# Interface mutations in an antibody Fv against a vanilla AB hydrolase-1 domain-containing protein

The starting design is an antibody Fv modelled against loops and neighbouring helices of an AB hydrolase-1 domain-containing protein from Vanilla planifolia. All structures and outcomes described here come from prediction, and none from experiment.

Target sequence, possibly one domain of the protein: MEAEAISHRMAEVNGIKLHVAEKGEGPVVLFVHGFPDLWYTWRHQIVCLADRGYNAVAPDLRGYGDSDVPSELAAYSILHIVGDLVALIDSLGQDKATRKLKLHSVHHKKKKKKKP

Starting Fv: VH: QVQLVESGGGLVKPGGSLRLSCVSSGFTLRYYFMSWVRQAPGGGLEWVANINGGSSRTYYVDSVKGRFTSSRDNTKNSLFLQLNSLRAEDTGIYYCTRVHDGYMNWGQGTLVTVSS VL: DVVLTQSPLSLPVILGQPASISCRSSQSVLDPLGQNTLNWFQQRPGQSPRRLIYKASNRASGVPERFSGSGSGTDFTLEISRVEAEDVGIYYCMQMGFRSSTFGQGTKVEIK

Numbering runs sequentially along each chain and follows no antibody scheme. In CDR-H1, heavy Y31 rests on target W39 and Y40, and heavy Y32 also meets target Y40. Heavy F33 and V99 and light M96 and F98 gather around target F35 and P36. In CDR-H3, heavy H100 hydrogen-bonds to target D37, with the similarly charged carboxylate of heavy D101 close to that aspartate. This design is the first reference, and each mutant is built from and compared with the current reference.

## Heavy H100T

Predicted affinity increases with heavy H100T. The histidine's hydrogen bond to target D37 is lost, and the smaller threonine only grazes target P36 and D37, so these contacts do not explain the gain. This mutant becomes the reference.

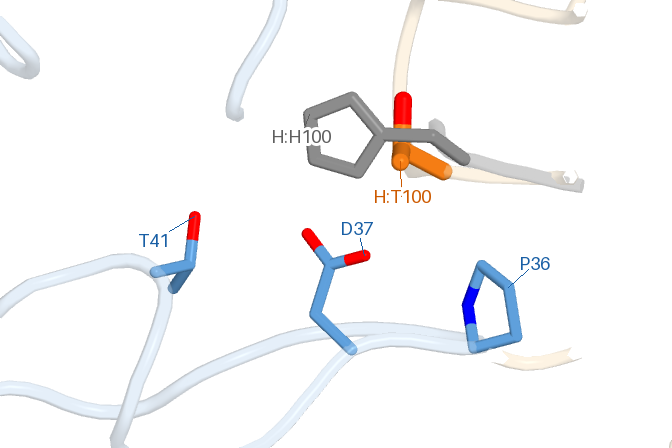
Heavy H100T beside target P36, D37 and T41, with the old side chain gray, the new one orange and target residues blue. Only one of the repeated predictions is pictured each time, with dashes for its possible hydrogen bonds; the text counts only contacts that most of the models share.

## Heavy R30S/Y31R

Heavy R30S/Y31R makes predicted binding much weaker. Heavy S30 gives up a marginal contact with target D66, while heavy R31 keeps target Y40 but loses W39. Arginine may cover this helical aromatic pair less well than a tyrosine ring does, although the two mutations are not separated.

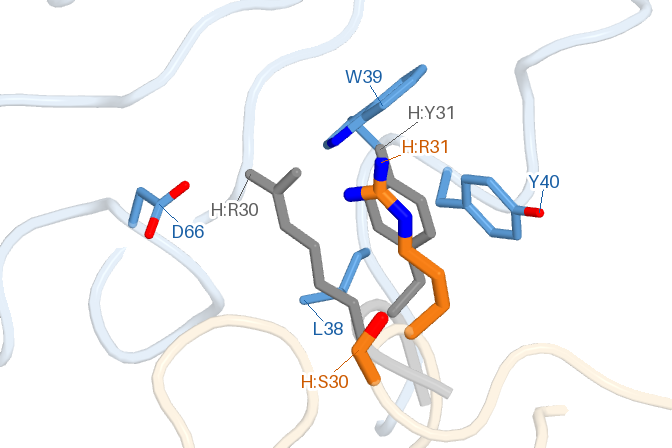
Heavy R30S/Y31R with target L38, W39, Y40 and D66.

## Heavy Y31E/Y32N

With heavy Y31E/Y32N, predicted affinity decreases sharply. Heavy E31 retains target Y40 without W39, and heavy N32 loses its hold on target Y40. The pose shifts, adding hydrogen bonds from heavy T28 to target Y40 and from heavy S55 to the target G65 backbone. These apparently cannot replace the packing of two aromatic rings.

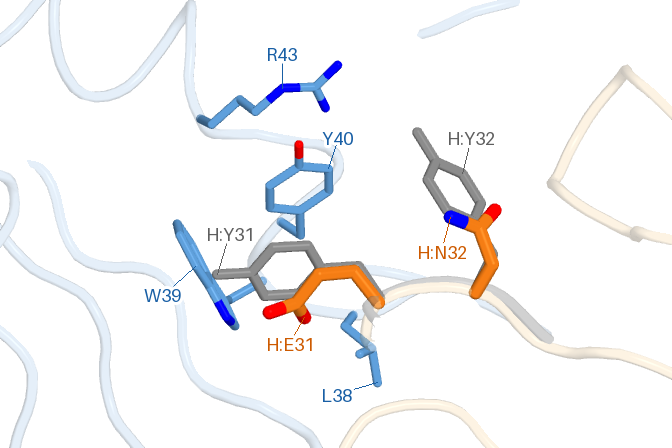
Heavy Y31E/Y32N with target L38, W39, Y40 and R43.

## Heavy F33L/light R99L

Predicted binding is weaker for heavy F33L/light R99L. Heavy L33 still lies against target F35 and P36, but light L99, in CDR-L3, loses the arginine's contact with target L73. The Fv moves, and the heavy D101 backbone loses a hydrogen bond to target D37. Either mutation could contribute.

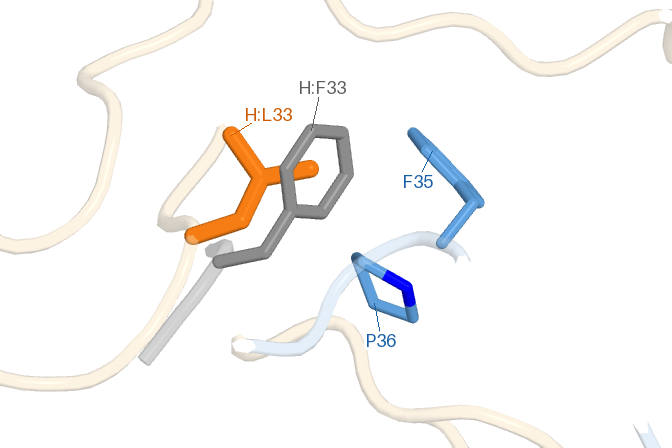
Heavy F33L beside target F35 and P36.

## Heavy T100Y/light N58H

Heavy T100Y/light N58H brings a large decrease in predicted affinity. Heavy Y100 only brushes target D37, and light position 58 has no stable contact before or after. As the pose shifts, the heavy D101 backbone bond to target D37 breaks and light L33 leaves target I81. The bulky tyrosine may fit poorly where threonine sat, though its effect is not isolated.

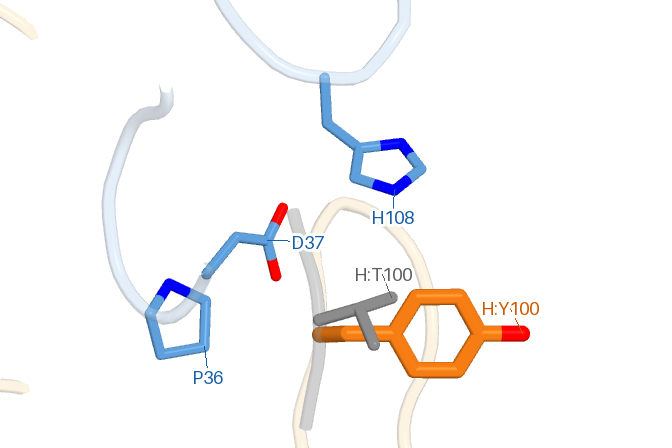
Heavy T100Y with target P36, D37 and H108.

## Light K55R/R99K

For light K55R/R99K, predicted binding is far weaker. In the reference, light K55 hydrogen-bonds to the target S105 backbone and light R99 lies against target L73. Both mutations preserve positive charge, yet the mutant cannot be placed reliably on the target, so its contacts offer no explanation.

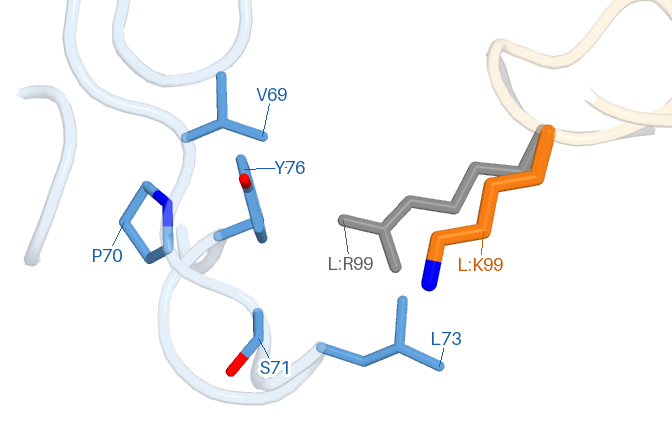
Light R99K, superimposed on the reference pose, with target V69, P70, S71, L73 and Y76.

## Light R99I

On its own, light R99I decreases predicted affinity. The contact with target L73 disappears, and isoleucine finds no lasting substitute. Hydrophobicity alone therefore seems insufficient here, and arginine's length probably lets it reach a surface that a short, branched side chain misses.

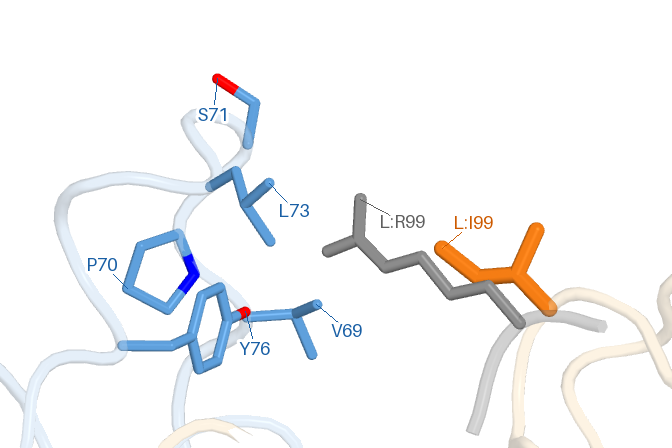
Light R99I with target V69, P70, S71, L73 and Y76.

## Heavy Y32K/V99Y

Predicted binding becomes much weaker with heavy Y32K/V99Y. Heavy K32 scarcely reaches target Y40, while heavy Y99 adds target F35 to the existing P36 contact. Heavy S55 and R57 gain hydrogen bonds to the target backbone, but the heavy D101 backbone bond to target D37 is lost. Poorer cover of target Y40 and crowding of CDR-H3 are both plausible causes.

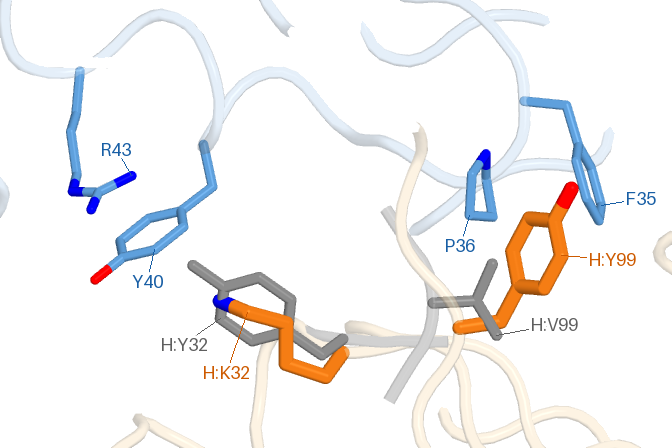
Heavy Y32K/V99Y with target F35, P36, Y40 and R43.

## Heavy F33Y/S55I

Heavy F33Y/S55I leaves predicted affinity essentially unchanged. Heavy Y33 preserves the ring packing against target F35 and P36. Where serine only skimmed target G65, heavy I55 bonds to it backbone to backbone and rests on target D66. Light R99 also gains hydrogen bonds to the backbone of target P70 and S71. The extra contacts bring no net benefit, and the heavy H100T mutant remains the reference.

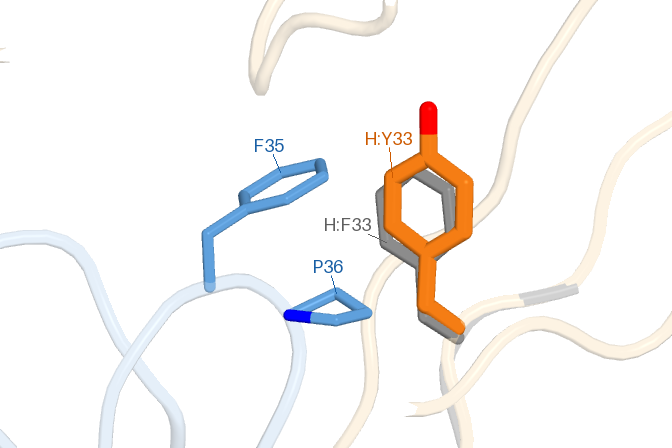
Heavy F33Y beside target F35 and P36.

## Heavy Y31I/light S61A

Predicted affinity decreases greatly with heavy Y31I/light S61A. The Fv adopts a different pose, in which heavy I31 meets target I16 and P70 instead of W39 and Y40. Light A61 loses only a faint contact with target K110. This suggests, without proving, that heavy Y31 helps set the orientation of the Fv.

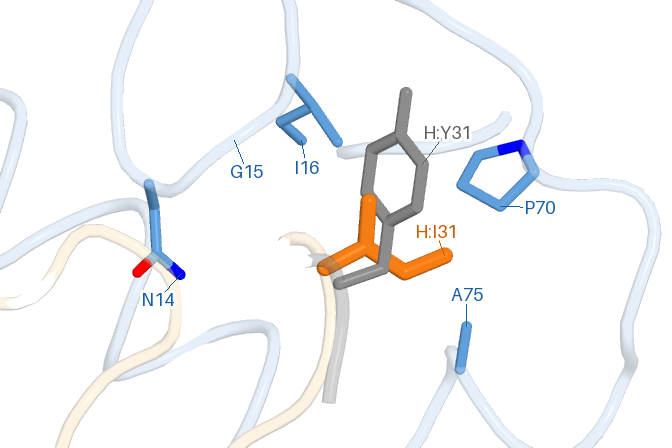
Heavy Y31I, with the reference binder superimposed on the new pose, near target N14, G15, I16, P70 and A75.

## Heavy G54L/R57W

The CDR-H2 mutant heavy G54L/R57W shows far weaker predicted binding. Heavy W57 keeps the contact with target V69 but lacks the arginine's hydrogen bond to the target G63 backbone. In the shifted pose, heavy position 54 trades glancing contacts with target L38 and G65 for one with D66. Two bulky hydrophobic residues may suit this stretch of polar backbone poorly.

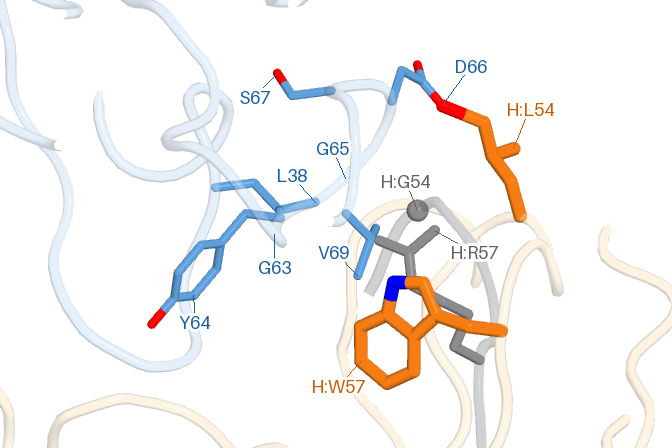
Heavy G54L/R57W with target L38, G63, G65, D66 and V69.

## Light G97Q/F98L

Predicted binding is stronger with light G97Q/F98L. Light Q97 stays at the fringe of target F35, and light L98 covers target F35 and Y64 as phenylalanine did. New hydrogen bonds form elsewhere, from heavy S55 to the target G65 backbone and from light R99 to the backbone of target P70 and S71. The loops may settle more favorably, but similar bonds bring no gain in heavy F33Y/S55I, so the explanation is incomplete. Both mutations enter the reference.

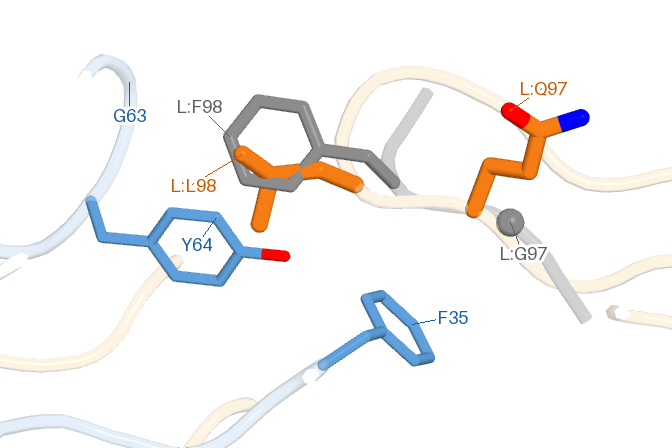
Light G97Q/F98L with target F35, G63 and Y64.

## Heavy Y32M/V99S

Heavy Y32M/V99S increases predicted affinity. Heavy M32 maintains the packing against target Y40, while the smaller heavy S99 largely withdraws from target P36. Heavy T28 gains a hydrogen bond to target Y40, and heavy Y31 extends its contact to target L38. Flexible, nonpolar methionine may supply packing that asparagine and lysine do not, and serine may free some room, but their contributions cannot be separated. The pair is carried into the new reference.

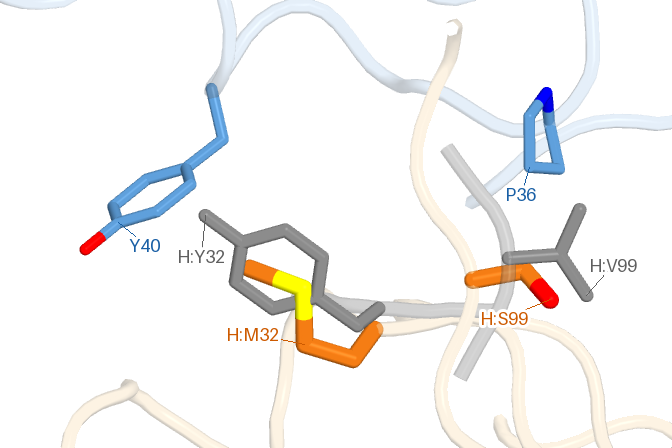
Heavy Y32M/V99S beside target P36 and Y40.

## Heavy T100N/light R99S

With heavy T100N/light R99S, predicted binding is weaker. Heavy N100 grazes target P36 and D37 much as threonine does. Light S99 loses all the arginine's interactions: packing with target L73 and hydrogen bonds to target Y76 and the P70 and S71 backbone. The pose shifts, and the missing arginine seems the likelier cause.

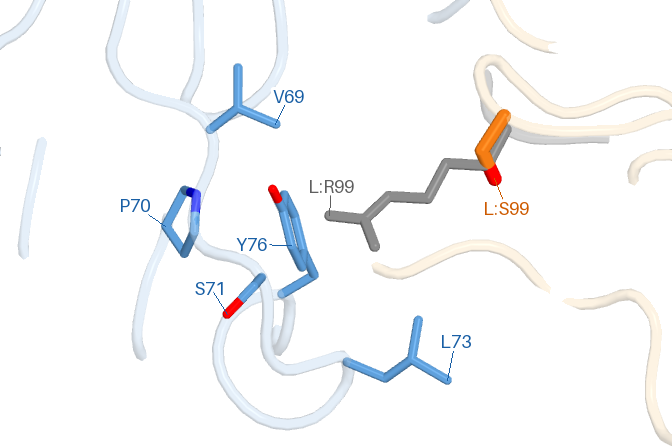
Light R99S with target V69, P70, S71, L73 and Y76.

## Heavy G53S/light R99G

Predicted affinity decreases for heavy G53S/light R99G. Heavy S53 improves on glycine's marginal contacts, resting against target L38 and hydrogen-bonding to the target P36 backbone, but light G99 keeps none of the arginine's. In the shifted pose, light P32 gains target S77 and heavy S55 loses its bond to target G65. The losses apparently outweigh the gains, and the reference is retained.

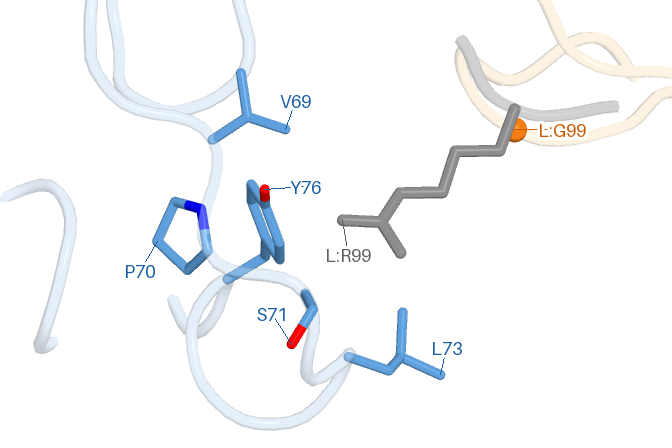
Light R99G with target V69, P70, S71, L73 and Y76.

## Heavy Y32M/V99S/H100T with light G97Q/F98L

The best design overall combines these five mutations. Its predicted binding is much stronger than that of the starting Fv, and its interface is modelled with confidence.

Final Fv: VH: QVQLVESGGGLVKPGGSLRLSCVSSGFTLRYMFMSWVRQAPGGGLEWVANINGGSSRTYYVDSVKGRFTSSRDNTKNSLFLQLNSLRAEDTGIYYCTRSTDGYMNWGQGTLVTVSS VL: DVVLTQSPLSLPVILGQPASISCRSSQSVLDPLGQNTLNWFQQRPGQSPRRLIYKASNRASGVPERFSGSGSGTDFTLEISRVEAEDVGIYYCMQMQLRSSTFGQGTKVEIK

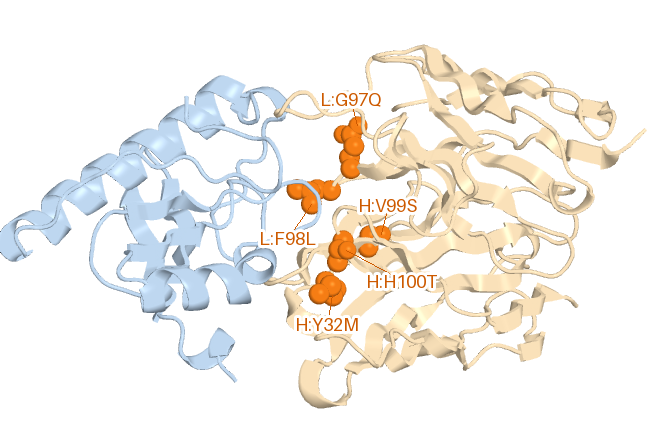
The final complex, with the target pale blue, the binder pale orange and side chains that differ from the start as orange spheres.

The predictions favor nonpolar cover over two target patches. At target L38, W39 and Y40, they favor tyrosine at heavy 31 and a side chain that keeps its packing, such as methionine, at heavy 32. At target F35, P36 and Y64, they favor an aromatic ring at heavy 33 alongside hydrophobic light M96 and L98.

Around these patches, the predictions favor arginine at light 99, which reaches target P70, S71, L73 and Y76; every mutant replacing it has weaker predicted binding. Heavy T28, heavy S55 and the heavy D101 backbone supply further hydrogen bonds, and heavy R57 rests on target V69. Small hydroxyl-bearing residues suit heavy 99 and 100.

The changes to avoid are replacing heavy Y31 or light R99, placing asparagine or lysine at heavy 32, and introducing bulky hydrophobic or aromatic residues at heavy 54, 57, 99 or 100. Most of these preferences are inferred from paired mutations, since only heavy H100T and light R99I are examined alone.